# Editing a minibinder against L-2,4-diaminobutyric acid acetyltransferase

The target was L-2,4-diaminobutyric acid acetyltransferase from Paenibacillus.

Target sequence: MDIRSICKGDASRILRFVEQCGPYVVAHNLYVYWMLENYYASTCKVVEIDNEIIGFVSGMPSADKLSLFIWQICIHQDYRNQGIATLLLDSSIFSAREKGYQFMDLTISKGNMASQMFFEKYVQTKQISIVEKLEQNIGDSTEIIFKYRL

Starting binder: MSLKEITKEKLKDFKDKTPKEKEEAFKEIGKEVAKKIKENGSLTKKEKKEVYELLLDVAENLVNIIGGQQTKEAKKINKALSELVKLVKEN

A model of the two together, with the target as the first chain:
Amino acid sequence: MDIRSICKGDASRILRFVEQCGPYVVAHNLYVYWMLENYYASTCKVVEIDNEIIGFVSGMPSADKLSLFIWQICIHQDYRNQGIATLLLDSSIFSAREKGYQFMDLTISKGNMASQMFFEKYVQTKQISIVEKLEQNIGDSTEIIFKYRL
Amino acid sequence: MSLKEITKEKLKDFKDKTPKEKEEAFKEIGKEVAKKIKENGSLTKKEKKEVYELLLDVAENLVNIIGGQQTKEAKKINKALSELVKLVKEN
């Protein structure tokens, strides 16, 4: 099992993987994953077993470049509940600290209780301090916006 | 049976359940929690902790952070989970 940054050639593989993460995940179009591999590769990671992607996390710098924004995380349904999401987040945080990011930001839909519970446990277990938590209506969604200190 | 035992049974093999079965599991646990609240007026601190921790154990199975986009199936499951968590925390 290997965790690595994404690289050229990964976009179509990641798209197929996200499409197979159903029934819970809405995949974006190929252009989004192409953009990630070409402009944000160093903040996106995959986990592979036997050359198959089984997990993916995407991240981007915030506008002020002080935060790593974690955007998308998906785990293959047969590999869930095995700590793989935790491994991907740990790797992303380690890389973010090495690059000098001060914060980790993420948004979670207010209706996405499972992800809220998971991240609450994750940050508590890792003793990661919260800096800010607020709600914002973004289109038809209410998002909880978290900022954590790295 | 205790709420802990009921919750464990309803969450047995959670990763293998269909989306509808996952939604129904949370709704069924919610019915049993509501029954205990009606009988006793509240949940004990131990009951709250035990039920919540069991729900946490399966939460990773449903984790998906995609800029607010969930499938209809994920939304239904998370709605049932949210109602259950609210019931447990507030009583």
């Amino acid at each position: 099992m290997d965790i690595r940054s994404i690289c050229k050639g990964d976009a179509s593989r990641i798209l197929r993987f996200v499409e197979q993460c159903g029934p819970y995940v809405v995949a974006h179009n190929l252009y989004v994953y192409w953009m990630l591999e070409n402009y944000y590769a160093s903040t996106c990671k995959v986990v592979e077993i036997d050359n198959e992607i089984i997990g993916f996390v995407s991240g981007m710098p915030s506008a002020d470049k002080l935060s790593l924004f974690i955007w998308q995380i998906c785990i293959h349904q047969d590999y869930r509940n095995q700590g793989i999401a935790t491994l991907l987040l740990d790797s992303s945080i380690f890389s973010a600290r090495e690059k000098g990011y001060q914060f980790m930001d993420l948004t979670i839909s207010k209706g996405n209780m499972a992800s809220q519970m998971f991240f609450e446990k994750y940050v508590q277990t890792k003793q990661i301090s919260i800096v800010e938590k607020l709600e914002q209506n973004i289109g038809d969604s209410t998002e909880i916006i978290f900022k954590y200190r790295l | 049976m205790s709420l802990k035992e009921i919750t464990k049974e309803k969450l047995k093999d959670f990763k293998d359940k269909t989306p509808k079965e996952k939604e129904e599991a949370f709704k069924e646990i919610g019915k049993e929690v509501a029954k205990k609240i009606k009988e006793n007026g509240s949940l004990t601190k131990k009951e709250k902790k035990e039920v919540y921790e069991l729900l946490l154990d399966v939460a990773e199975n449903l984790v998906n952070i995609i800029g607010g986009q969930q499938t209809k199936e994920a939304k239904k499951i998370n709605k049932a989970l949210s109602e259950l968590v609210k019931l447990v925390k507030e009583n």

All structures and binding outcomes here were computed, and none was measured.

## Trial 1: D57T+L81V+S82Y

D57T+L81V+S82Y gave a predicted loss against the starting design. In binder helix 4, Leu81 had rested on the target's Met113, Ala114 and Met117, whereas the shorter valine reached only Met113. Binder Thr57 and Tyr82 kept their predecessors' contacts. Thinner hydrophobic packing may have contributed, though no edit was isolated.

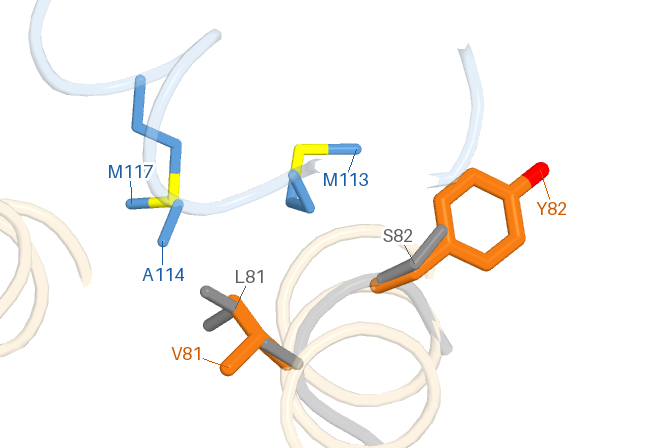
L81V and S82Y beside target Met113, Ala114 and Met117, with old side chains gray, new ones orange and target residues blue. In every panel, a dashed line is a polar contact in that particular model; the text goes by what most predictions agree on, which may be fewer bonds.

## Trial 2: Y52W+E60I+E73Q

A large predicted loss followed Y52W+E60I+E73Q. In binder helix 3, Glu60 had hydrogen-bonded to the backbone of target Ala85, and Tyr52 to target Glu120. Both replacements kept some packing but lost those bonds, a plausible cost that binder Gln73 settling against target Pro23 did not offset.

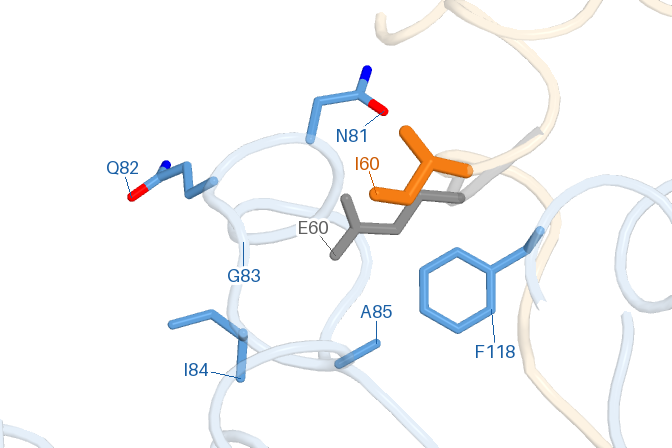
E60I with target Asn81, Ala85 and Phe118.

## Trial 3: E60S+Q70E+I77V

E60S+Q70E+I77V produced a predicted loss. Binder Ser60 bonded to target Asn81 but no longer reached the Ala85 backbone, and binder Val77 only grazed target Tyr24, where isoleucine had packed. The shorter side chains may have cost more than the new hydrogen bond from binder Glu70 to target Asn112 returned.

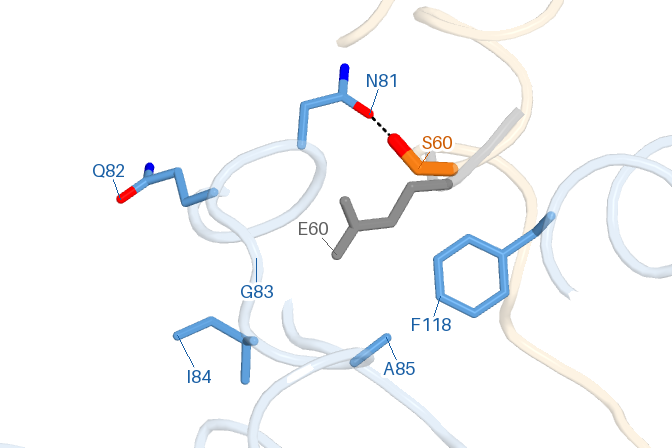
E60S with target Asn81, Ala85 and Phe118.

## Trial 4: I66S+Q69A+S82A

I66S+Q69A+S82A brought a predicted gain and became the best design so far. Near the end of binder helix 3, Ile66 had only brushed target Trp71 and Gln72. Serine formed hydrogen bonds with target Gln72, His28 and the Val26 backbone, suggesting that a small polar residue suited this pocket. Binder Ala69 and Ala82 still touched target Val26 and Met113, respectively, and the credit could not be divided among the edits.

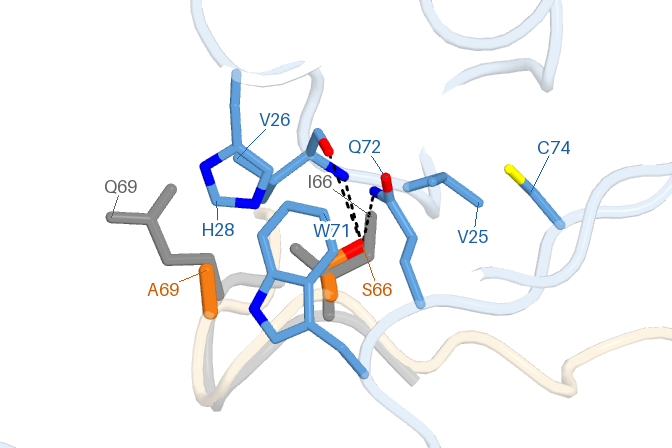
I66S and Q69A near target Val26, His28, Trp71 and Gln72.

## Trial 5: N61D+N64E+I65A

N61D+N64E+I65A left predicted binding about level, and the edits were dropped. Binder Glu64 exchanged asparagine's backbone bonds to target Asn112 and Ser115 for bonds to the target backbone at Ile75, Asn81 and Ala85. Binder Ala65 lay against target Tyr24 and Arg80, away from isoleucine's site around Ile73 and Phe119, while binder Asp61 lost a backbone bond to Arg80. The changes may have roughly cancelled.

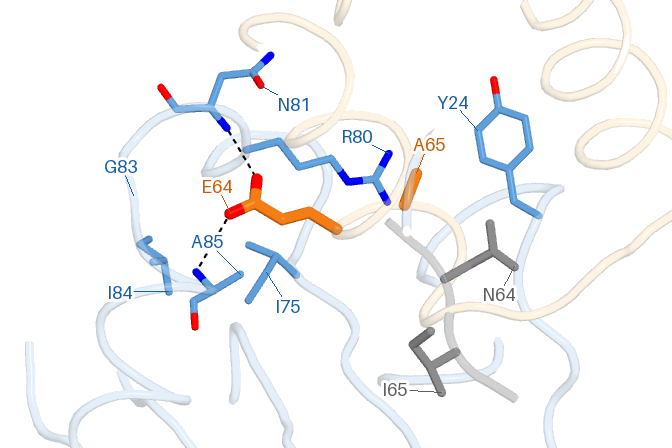
N64E and I65A near target Tyr24, Ile75, Arg80, Asn81 and Ala85, with the old binder laid onto the new pose.

## Trial 6: Y52N+L62E+E73K

With Y52N+L62E+E73K came a large predicted loss. Binder Asn52 gave up tyrosine's packing on target Met117, and Glu62 put a charge where leucine had met target Ala114. Either could have disrupted this nonpolar patch. Binder Lys73 stayed on target Pro23.

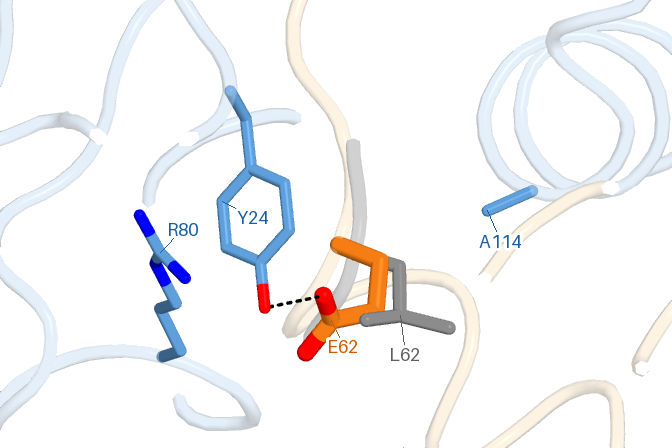
L62E with target Tyr24, Arg80 and Ala114.

## Trial 7: I65E

I65E alone caused a predicted loss. Binder Ile65 had packed among target Gln72, Ile73, Ile108 and Phe119 and paired with the Ile73 backbone. Glutamate bonded instead to target His28 and Gln72, and neighbouring binder Ser66 lost its bonds to both. A charged side chain probably fitted the hydrophobic site poorly and competed for serine's partners.

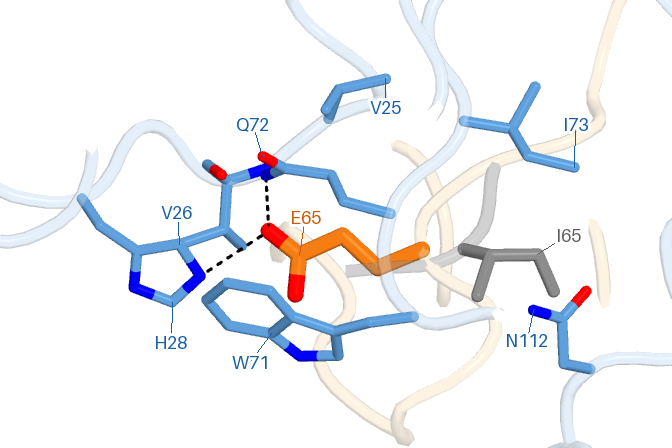
I65E near target His28, Gln72 and Ile73.

## Trial 8: E60L

The single edit E60L led to a large predicted loss. Leucine still packed on target Asn81 and Phe118 but could not make the hydrogen bond that binder Glu60 now formed with the Gly83 backbone. Together with the isoleucine and serine variants, this suggested a need for both reach and polarity, since a carboxylate on a long side chain can accept bonds from backbone amides in this target loop.

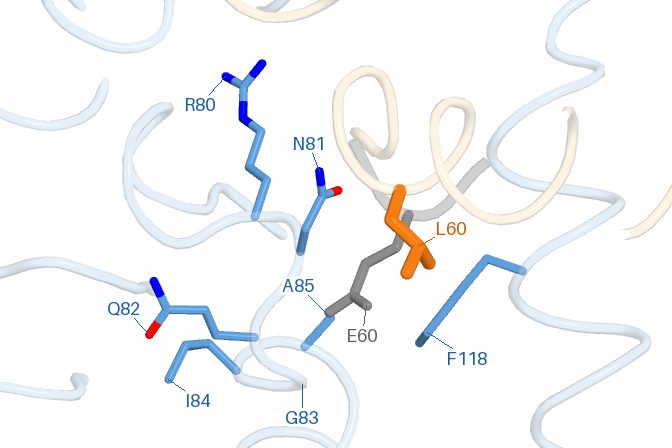
E60L with target Asn81, Gly83 and Phe118.

## Trial 9: G67S+Q70K+A82M

G67S+Q70K+A82M resulted in a large predicted loss. In the binder loop after helix 3, Gly67 had paired with the backbone of target Trp71. Serine lost that pairing, perhaps because it needed glycine's flexibility. Binder Lys70 only skimmed target Asn112, where glutamine had packed, while binder Met82 stayed on target Met113.

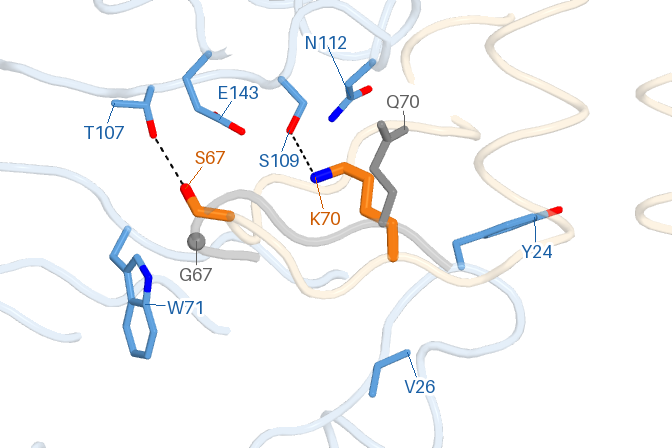
Q70K and G67S near target Trp71, Ser109 and Asn112.

## Trial 10: I65T+S66I+A82S

The outcome of I65T+S66I+A82S was a predicted loss. Binder Ile66 took over packing on target Ile73, Ile108 and Phe119, leaving Thr65 with only glancing contacts, and binder Ser82 kept target Met113. Hydrophobic contact thus survived, but the hydrogen bonds from binder Ser66 and the backbones of residues 64 and 65 went, which may explain the decline.

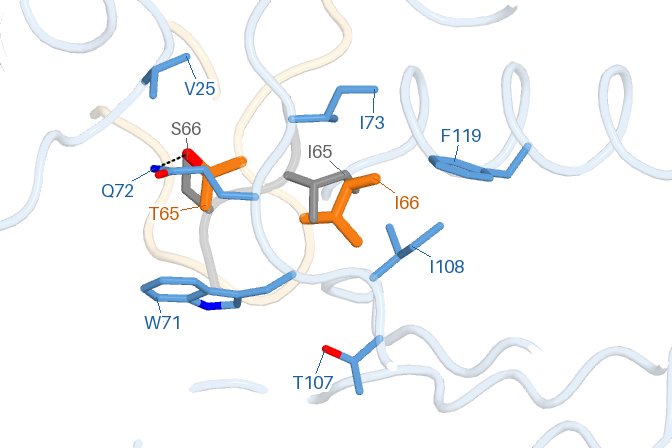
I65T and S66I near target Gln72, Ile73, Ile108 and Phe119.

## Trial 11: S2T+V58A+N64E

S2T+V58A+N64E yielded a predicted gain, and all three edits were carried forward. Binder Glu64 retained the backbone bonds to target Asn112 and Ser115, adding a side-chain bond to Asn112 and packing on Val25. Neither Thr2 nor Ala58 held a steady target contact, so the longer glutamate was the likeliest contributor, though it was not tested alone. Binder Glu60 lost its bond to target Gly83, so that particular bond was apparently not indispensable.

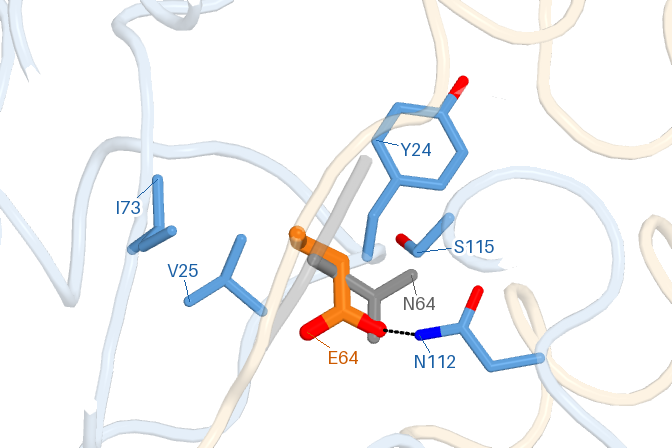
N64E with target Val25, Asn112 and Ser115.

## Trial 12: K22R

K22R registered a predicted loss. In binder helix 2, arginine kept lysine's hydrogen bond to target Tyr24 but lost the packing and brought its positive charge close to target Arg80. Repulsion may have unsettled the interface, where binder Glu64 also lost its side-chain bond to target Asn112.

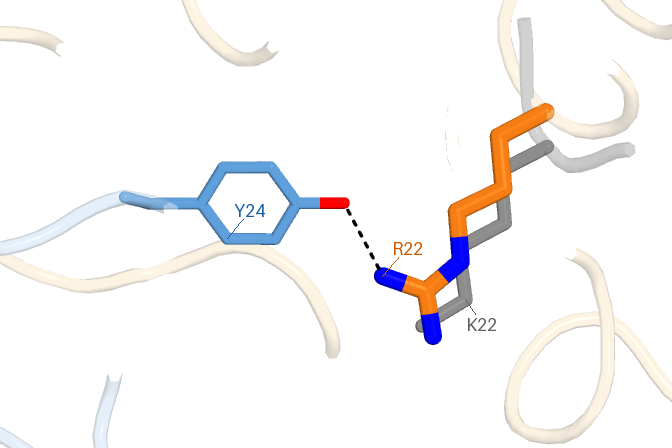
K22R beside target Tyr24.

## Trial 13: I65A

I65A on its own delivered a predicted gain and became the best design so far. The pose shifted, with binder Ala65 resting on target Tyr24 rather than Ile73 and Phe119. Binder Glu64 now packed on target Ile75 and paired with its backbone, and binder Val63 gained target Ala114.

A small nonpolar side chain seemed to permit a seating that the glutamate and threonine variants had not shown. Trial 5 had reached a similar arrangement without a gain, but it also carried N61D and lacked S2T and V58A, so context evidently mattered.

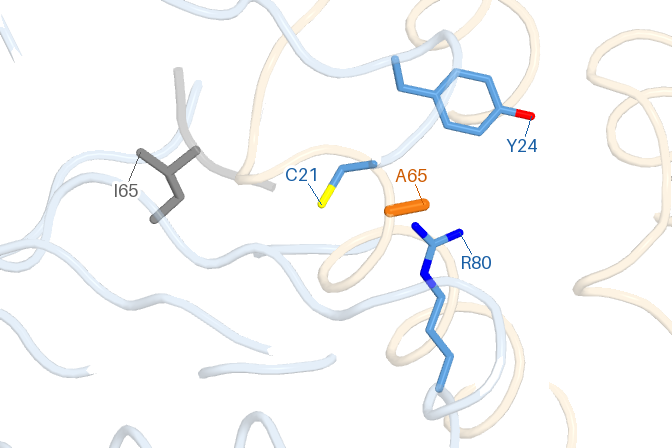
I65A near target Cys21, Tyr24 and Arg80, with the old binder laid onto the new pose.

## Trial 14: S66M

S66M made little predicted difference and was not kept. In the shifted pose, binder Ser66 simply packed on target Tyr24, and methionine did the same. With serine's earlier hydrogen bonds already gone, the position appeared able to tolerate a larger nonpolar side chain.

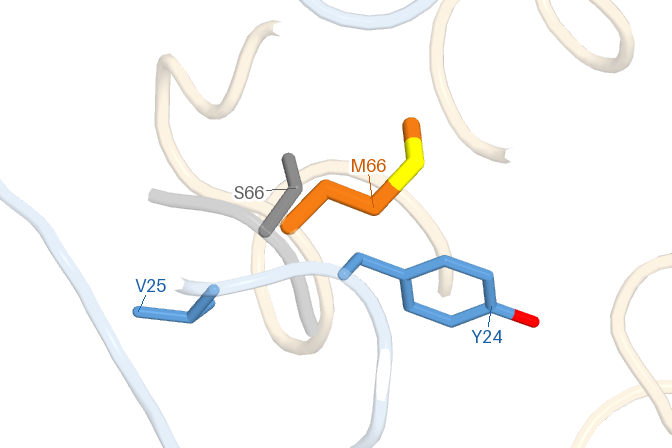
S66M beside target Tyr24 and Val25.

## Trial 15: T18I+K22E+Q70E

Predicted binding was essentially unchanged by T18I+K22E+Q70E, so these edits were set aside. Binder Glu22 packed on and hydrogen-bonded to target Tyr24, while Ile18 only grazed it, as threonine had. Binder Glu70 lost the packing on target Asn112 and approached the like-charged Glu143, possibly offsetting the new bond.

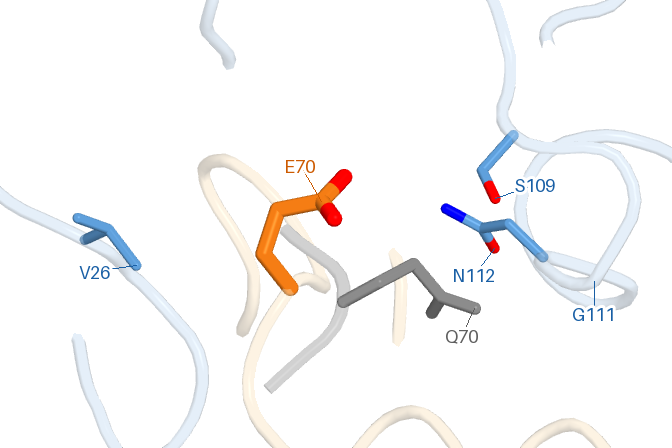
Q70E near target Val26, Ser109 and Asn112.

## The final design

The best design overall came from trial 13. It carried S2T+V58A+N64E+I65A+I66S+Q69A+S82A and showed a large predicted gain over the start, with a confidently modelled interface.

Final binder: MTLKEITKEKLKDFKDKTPKEKEEAFKEIGKEVAKKIKENGSLTKKEKKEVYELLLDAAENLVEASGGAQTKEAKKINKALAELVKLVKEN

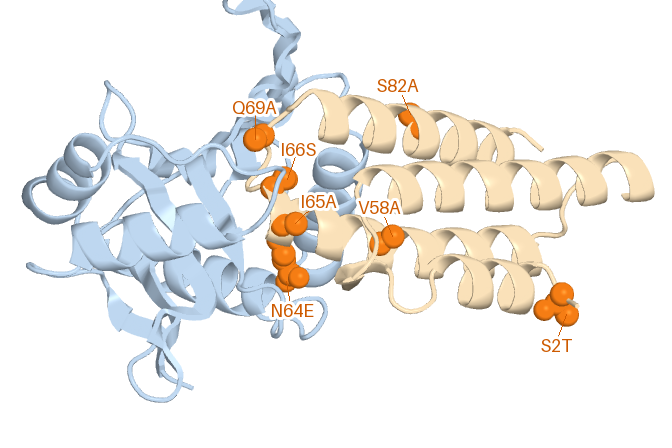
The final complex, with the target pale blue, the binder pale orange and side chains that differ from the start as orange spheres.

## What the target wants from a binder

The predictions favored nonpolar cover over the target helix bearing Met113, Ala114, Met117 and Phe118. Binder Tyr52, Leu56, Ala59, Leu62, Val63, Leu81 and Val85 supplied it, with Asn78 bonding to the target backbone. Target Tyr24 offered another packing site, used by binder Pro19, Ala65 and Ile77.

Along the target backbone from Ile73 to Ala85, the models favored hydrogen bonding. Binder Glu60 reached Gly83, Glu64 reached Ile75, Asn81 and Ala85, and Gly67 paired with Ile73. This points to long acidic side chains at binder positions 60 and 64, alanine at 65 and glycine at 67, while position 66 accepted serine or methionine in the final pose.

The clearest things to avoid, each a predicted loss on its own, were leucine at binder position 60, glutamate at 65 and arginine at 22, near target Arg80. Combined edits also cautioned, less firmly, against shortening Leu81, charging position 62 or replacing Tyr52 or Gly67.